# Substitutions in a minibinder against a Psychrobacter HEPN domain protein

The target is an LA2681-like HEPN domain-containing protein from Psychrobacter, or possibly one domain of it: MEINECEGKFWNSDSFHYYLESEDTWDVDKYWDLEYSLIKLSKYLNDKNMIEKNLARNIYYLGNSINNLVYAHRSSTVAWTWKFDTYRYSEDDIDYCIDRFNHLMRVLWQAGSYNHEESINFFRENPLFKDI

The starting binder has 89 residues: FPKATLDKEKERLTIEFDDGNVLIVDLSQFSDSNPEATATLNGRPQVMVLEDGLATLYPKGSDEPDPTLMSEASHIATMVKMAIKKARE

Predicted starting complex, target first:
């Protein structure tokens, strides 16, 4: 995955982040697409000693923004409850995805580790994982 | 998680934190040209400055930040931005 394509996956109007921030919607399919993109980014970064500063900034802002949005939605008594497909998913399924996201954000910074494949294998439930 | 309550008509956000701190923000003062709003922290007057993804609180008349909720500054900023959008939709 090219770095510019990665930024589009983070922020464009089709992104998971856009739907969570602008549409008050936890779109599970878009979540999986974001997670897939981050897994590919983790594999790209694994053999690097350096990271381009703008890419690092975008990774940091993504993690910070998604966690802040989760915090805000979970804090609301009235105003921010997100919409999601309740016929397919429960709140527990979303909480599991939040845990996965936070684990993946930590995995992104692993470099040169022989156990990177084991770290990535934790994400094998992603429907797109076989294409990684 | 804290408990956040929005009064849409007054454009007022109340946040009750788990540690007992209570923050009330007058959202009506925020605009594209004004990053500052009056607030109260535990009943005491404050000015909130919303900048760089952070909500910094200053006791009224002071140029030194109030440290009480400093660790929550980015969470509060996100709550405030979402509350403004919801109040004005």
């Amino acid at each position: 995955m090219e770095i510019n394509e990665c930024e589009g996956k983070f922020w464009n109007s089709d992104s998971f982040h856009y739907y969570l921030e602008s549409e008050d919607t936890w779109d599970v399919d878009k979540y999986w697409d974001l997670e897939y993109s981050l897994i590919k980014l983790s594999k790209y970064l694994n053999d690097k000693n350096m990271i381009e500063k703008n890419l690092a900034r975008n990774i940091y802002y993504l993690g910070n923004s998604i966690n802040n949005l989760v915090y805000a939605h979970r804090s609301s008594t009235v105003a921010w409850t997100w919409k999601f497909d309740t016929y397919r998913y429960s709140e527990d399924d979303i909480d599991y995805c939040i845990d996965r996201f936070n684990h993946l954000m930590r995995v992104l910074w692993q470099a040169g580790s022989y156990n990177h494949e084991e770290s990535i294998n934790f994400f094998r439930e992603n429907p797109l994982f076989k294409d990684i | 998680f804290p408990k956040a309550t929005l009064d849409k008509e007054k454009e007022r956000l109340t946040i009750e934190f788990d540690d007992g701190n209570v923050l009330i923000v007058d959202l009506s003062q925020f605009s594209d040209s004004n990053p500052e709003a009056t607030a109260t922290l535990n009943g005491r007057p404050q000015v909130m400055v919303l900048e760089d993804g952070l909500a910094t609180l200053y006791p009224k008349g002071s140029d030194e930040p109030d440290p009480t909720l400093m660790s929550e500054a980015s969470h509060i900023a996100t709550m405030v931005k979402m509350a403004i959008k919801k109040a004005r939709e």

The site is a target helix carrying N68, L69, Y71, A72, R74 and S75, followed by a loop that runs to W80. The binder lays its own helix across this surface using H75, T78, M79 and M82. Its first two residues rest against target Y71, and its A4 makes backbone-to-backbone hydrogen bonds with target S75 and T77.

All structures and binding effects here are computed predictions, not laboratory measurements. Each design is made from, and compared with, the best one so far, called the template.

Design 1. M82E replaces a methionine in the binder helix that lies against target A72 and W80. Predicted binding is far weaker. The variant cannot be placed reliably on the target, so there are no new contacts to read, but burying a carboxylate against a methyl group and an indole ring is probably costly.

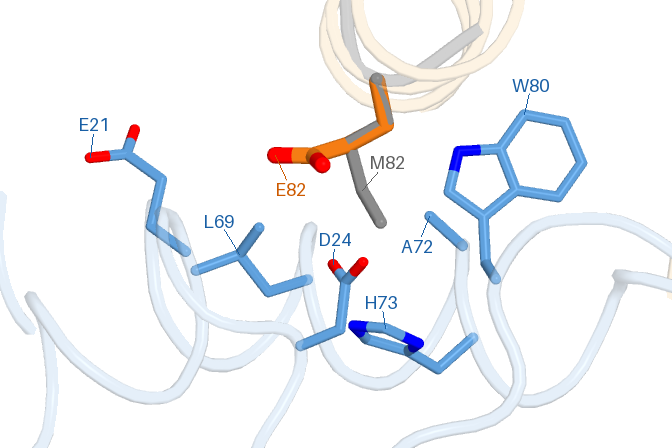
M82E laid onto the template's pose, with the old side chain gray, the new one orange, and target residues including L69, A72 and W80 blue. Dashes in these pictures mark polar contacts in a single prediction; the text counts only contacts that most of the models share.

Design 2. F1H changes the binder's first residue, whose ring touches target Y71 and R74. The design ranks lower. Histidine reaches the same two residues, so the difference may lie in the quality of the packing, its ring being smaller and more polar.

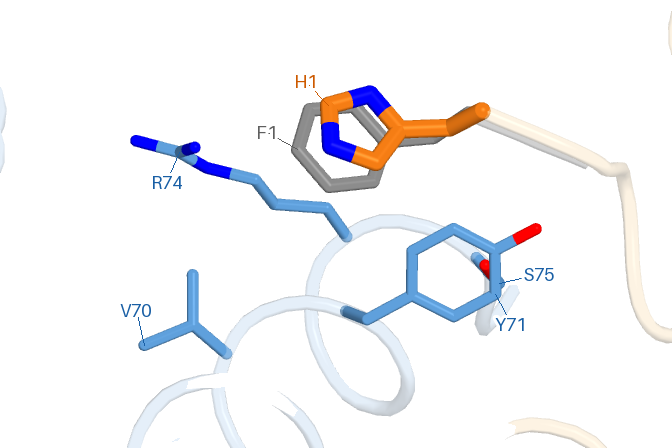
F1H beside target Y71 and R74.

Design 3. P2D and E72D come together. In the template, binder P2 sits against target Y71 and S75, and binder E72 hydrogen bonds to that same tyrosine. The pair is predicted to be very harmful, and no dependable binding mode emerges. Losing the proline ring or shortening the acidic side chain could each loosen the hold on the tyrosine, and the two cannot be separated here.

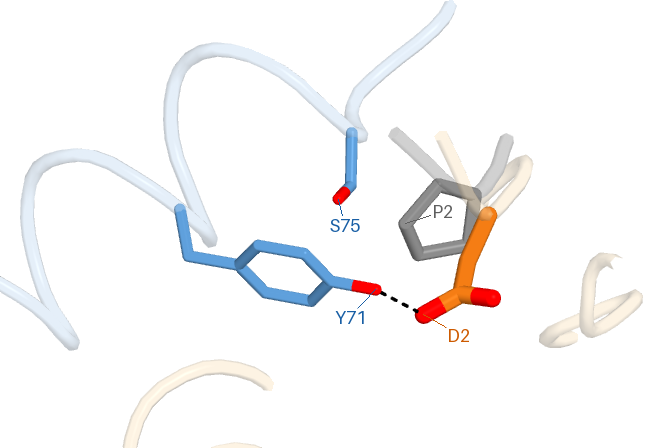
P2D with target Y71 and S75.

Design 4. P2K changes only the proline that touches target Y71 and S75. It ranks far lower, with the binder's position uncertain. A long, charged, flexible side chain is probably a poor substitute for a compact ring that also restrains the backbone.

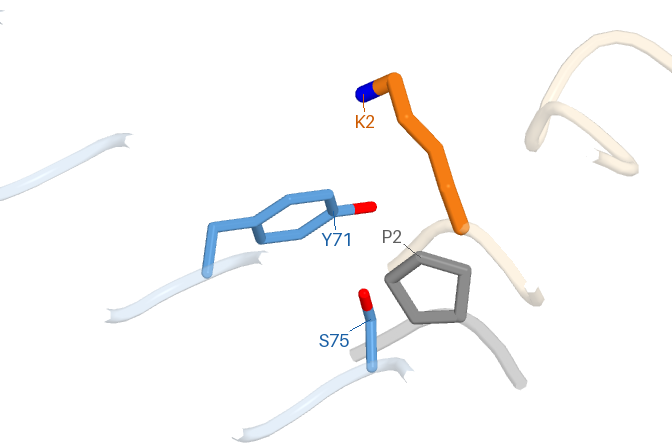
P2K near target Y71 and S75.

Design 5. L13F enlarges a residue on the binder's second strand that contacts target W80. The substitution is predicted to be harmless but brings no gain, so the template stays. Phenylalanine still meets the tryptophan, while packing is lost between binder A4 and target S75 and between binder L6 and target A79. Those losses may offset any benefit of the ring.

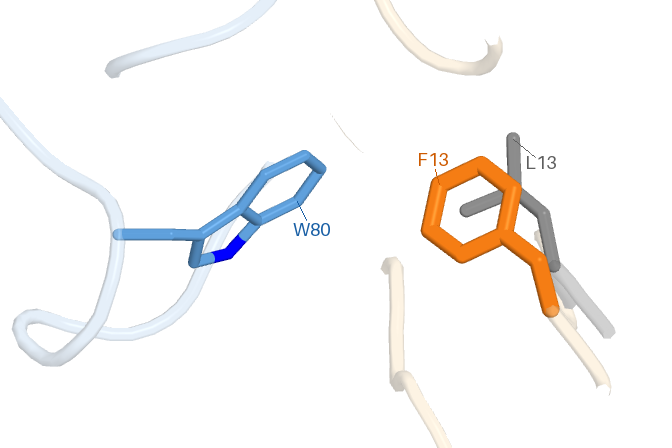
L13F next to target W80.

Design 6. S74L alters a serine in the binder helix that only grazes target N64 and N68. Predicted binding is much weaker, and the modelled complex is too uncertain to interpret. Leucine plausibly crowds the two asparagine amides while offering them no hydrogen bond.

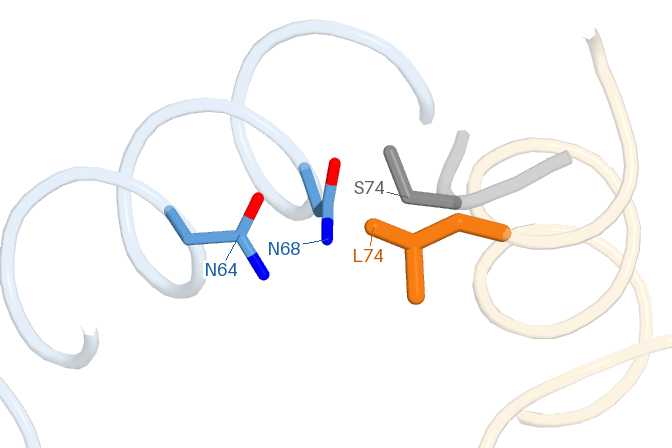
S74L opposite target N64 and N68.

Design 7. H75P replaces a binder histidine that hydrogen bonds to target N68 and leans on both N68 and Y71. This is predicted to be helpful, and the design becomes the template. Proline keeps the packing and gives up the hydrogen bond, but binder S74 now bonds to target N64 and N68, and binder M79 reaches target S75. Proline is often comfortable in the first turn of a helix, and here it may settle the neighboring serine against the asparagines.

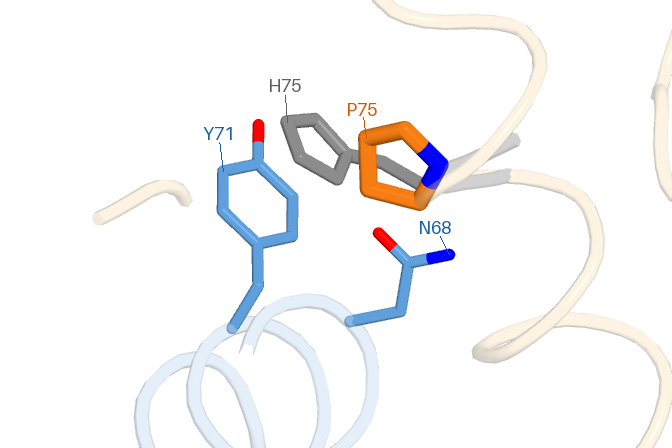
H75P with target N68 and Y71.

Design 8. F1Y adds a hydroxyl to the binder ring lying against target Y71 and R74. Predicted binding is essentially unchanged, and the substitution is not kept. Tyrosine makes the same contacts, suggesting that the ring does the work in this pose. Elsewhere, binder L13 loses touch with target W80.

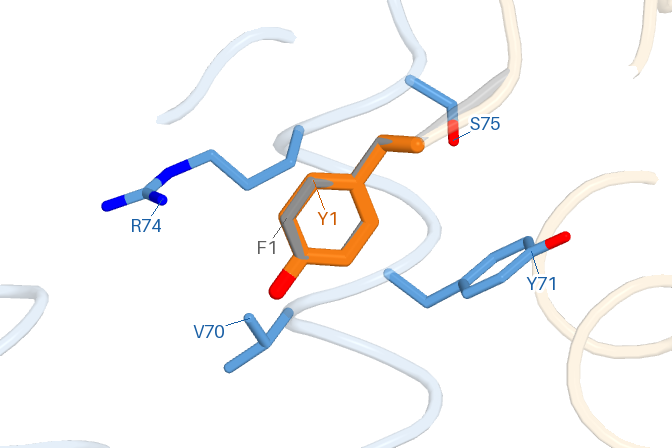
F1Y beside target Y71 and R74.

Design 9. L13Q puts a polar amide in place of the binder leucine that contacts target W80. The design ranks higher and becomes the template, carrying H75P with it. Glutamine only brushes target A79. Binder A4 and L6 also come off target W80, and binder K3 off target T77, while binder M82 gains target L69. The helix may be seated better, but the contacts, mostly losses, do not readily explain the improvement.

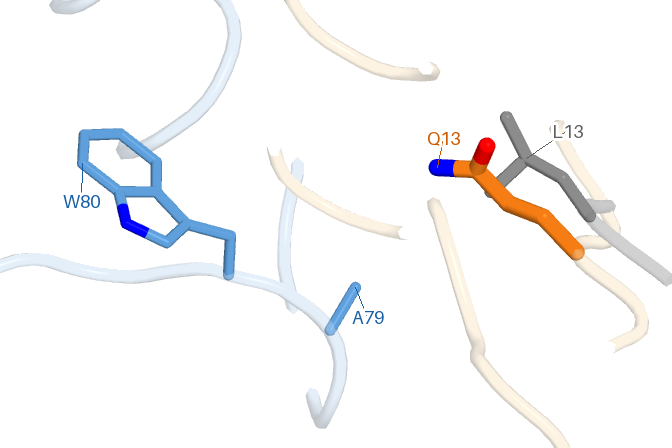
L13Q near target A79 and W80.

Design 10. M79F puts a rigid ring where the binder's methionine fits against target Y71, A72 and S75. Predicted binding is far weaker. Phenylalanine touches all three, but target S75 loses its packing with binder P2 and A4, along with its backbone hydrogen bond to A4. The bulkier ring seems to wedge the binder's first strand away from the target.

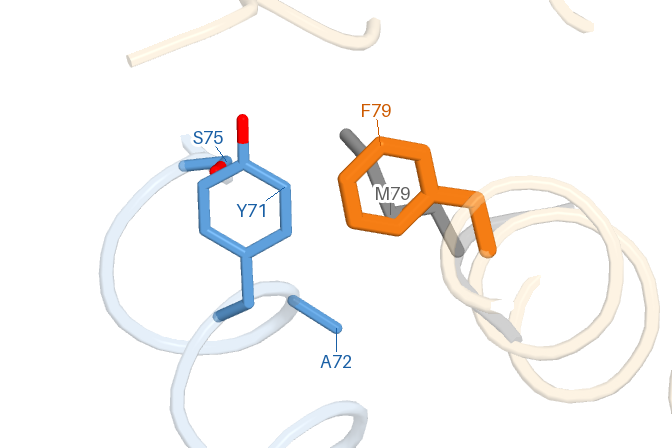
M79F among target Y71, A72 and S75.

Design 11. P2M and T78H replace the binder proline on target Y71 and S75 and the binder threonine on target N68 and L69. Together they rank much lower, and no trustworthy pose is found. Losing the proline could be enough, as design 4 suggests, although histidine may also be too large for the space between the helices.

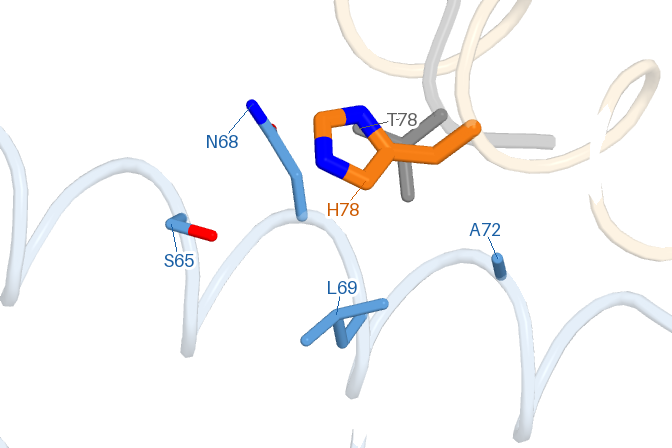
T78H with target S65, N68, L69 and A72.

Design 12. P75I exchanges the binder proline resting on target N68 and Y71 for a branched hydrophobic residue. The change is predicted to be very harmful and leaves the docking uncertain. Proline's advantage over histidine therefore probably comes from its compact shape or backbone restraint more than from being nonpolar.

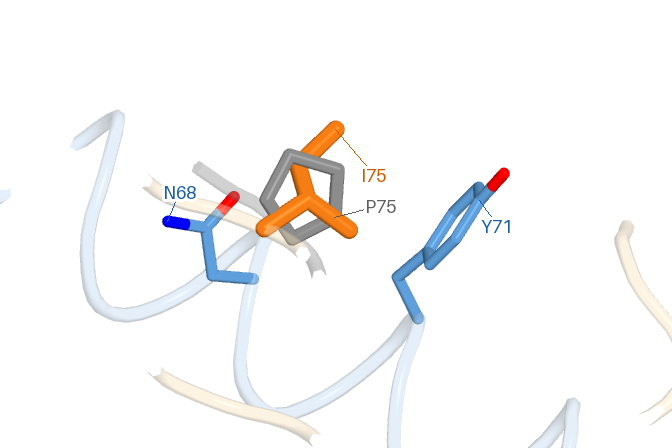
P75I next to target N68 and Y71.

Design 13. A4V adds two methyl groups to the binder alanine that nestles against target S75 and pairs with the backbone of S75 and T77. It ranks far below the template. Valine keeps most of these contacts but loses the backbone-to-backbone bond with target T77. Binder E72 also lets go of target Y71, though binder K86 gains contact with target A79. There appears to be little room for branching where the two backbones meet.

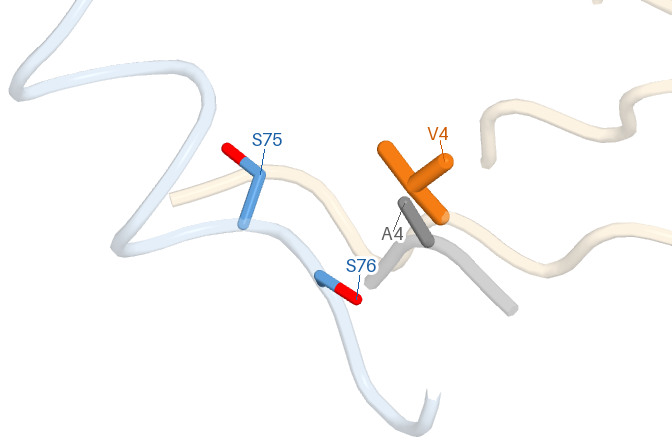
A4V beside target S75 and S76.

Design 14. P2N and S74N put asparagine in place of the binder proline touching target Y71 and S75 and the binder serine bonded to target N64 and N68. Predicted binding is much weaker. Binder N74 keeps both partners, whereas binder N2 trades its packing for a hydrogen bond to target Y71. Binder F1 leaves that tyrosine, and binder A4 loses a hydrogen bond to target T77. The losses cluster near position 2, but neither substitution is tested alone.

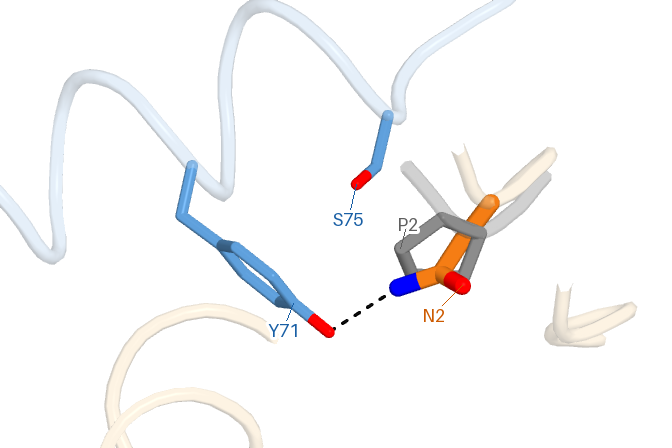
P2N with target Y71 and S75.

Design 15. S74G removes the binder side chain at the position bonded to target N64 and N68. The design ranks far lower. Glycine makes neither bond and scarcely reaches target N68. The missing hydroxyl is the likely cause, perhaps compounded by glycine's tendency to loosen a helix.

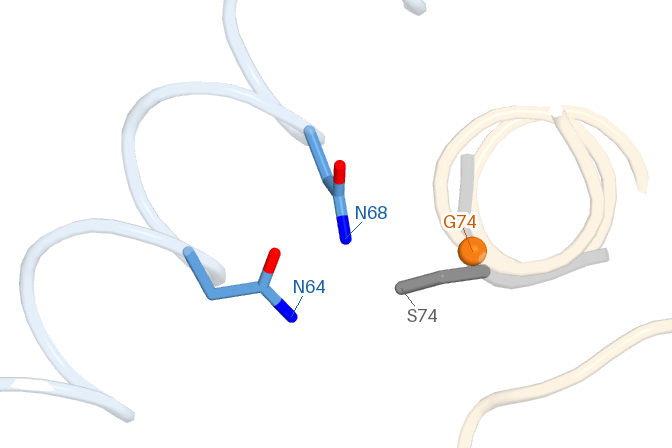
S74G opposite target N64 and N68.

Design 16. F1Y is combined with K86M. In the template, binder F1 lies on target Y71 and R74, and binder K86 makes only glancing contact with target A79. Predicted binding is stronger, and both substitutions are kept. Tyrosine retains the packing and adds a hydrogen bond to target R74, while methionine settles against target W80. Since F1Y alone was neutral in design 8, it is tempting to credit the methionine. However, that was a different template, in which the hydrogen bond did not form, so either or both may contribute.

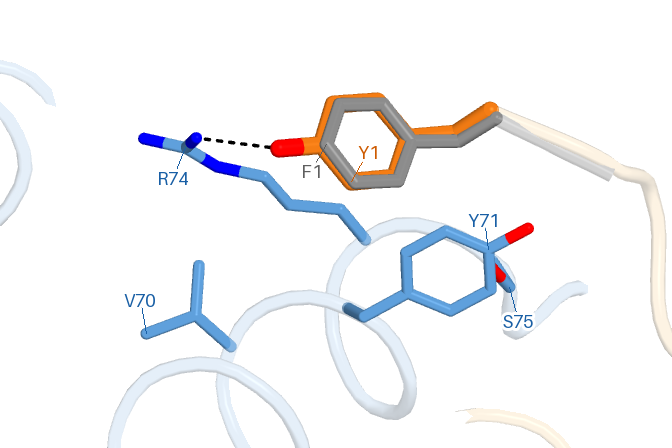
F1Y with target V70, Y71, R74 and S75.

Design 16 is the best overall. It carries F1Y, L13Q, H75P and K86M, ranks far higher than the starting binder, and has a confidently predicted interface.

Its sequence is: YPKATLDKEKERQTIEFDDGNVLIVDLSQFSDSNPEATATLNGRPQVMVLEDGLATLYPKGSDEPDPTLMSEASPIATMVKMAIKMARE

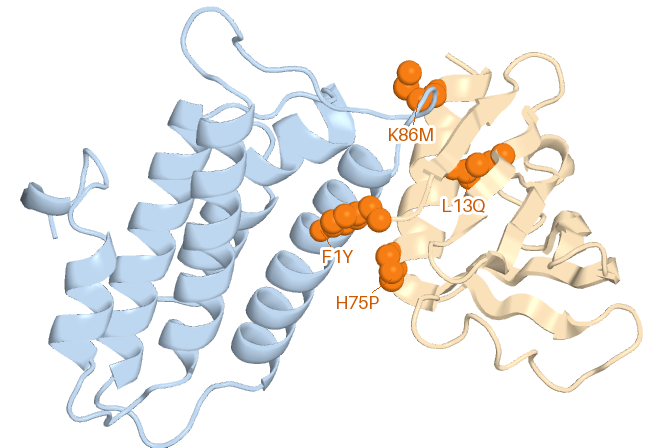
The final complex, with the target pale blue, the binder pale orange, and the side chains changed by F1Y, L13Q, H75P and K86M as orange spheres.

The predictions favor a binder whose N-terminus fits closely around the end of the target helix. That means phenylalanine or tyrosine at position 1 against target Y71 and R74, proline at 2, and a small residue at 4 so that the backbone can pair with target S75 and T77. Binder E72 adds a hydrogen bond to target Y71, although its value is never isolated.

Along the binder helix, they favor serine at 74 for target N64 and N68, proline at 75, and flexible nonpolar side chains at 79 and 82, and perhaps 86, over the surface from target L69 to W80. Binder T78 both packs and hydrogen bonds at target N68, while binder position 13 need not be hydrophobic. Binder K81 and K85 form modelled salt bridges with target E21 and D24, respectively, and binder E89 lies near the like charge of target D24, but no design probes these.

The changes to avoid, by these predictions, are added bulk at binder positions 4 and 79, a negative charge at 82, leucine or glycine at 74, and replacement of either interface proline.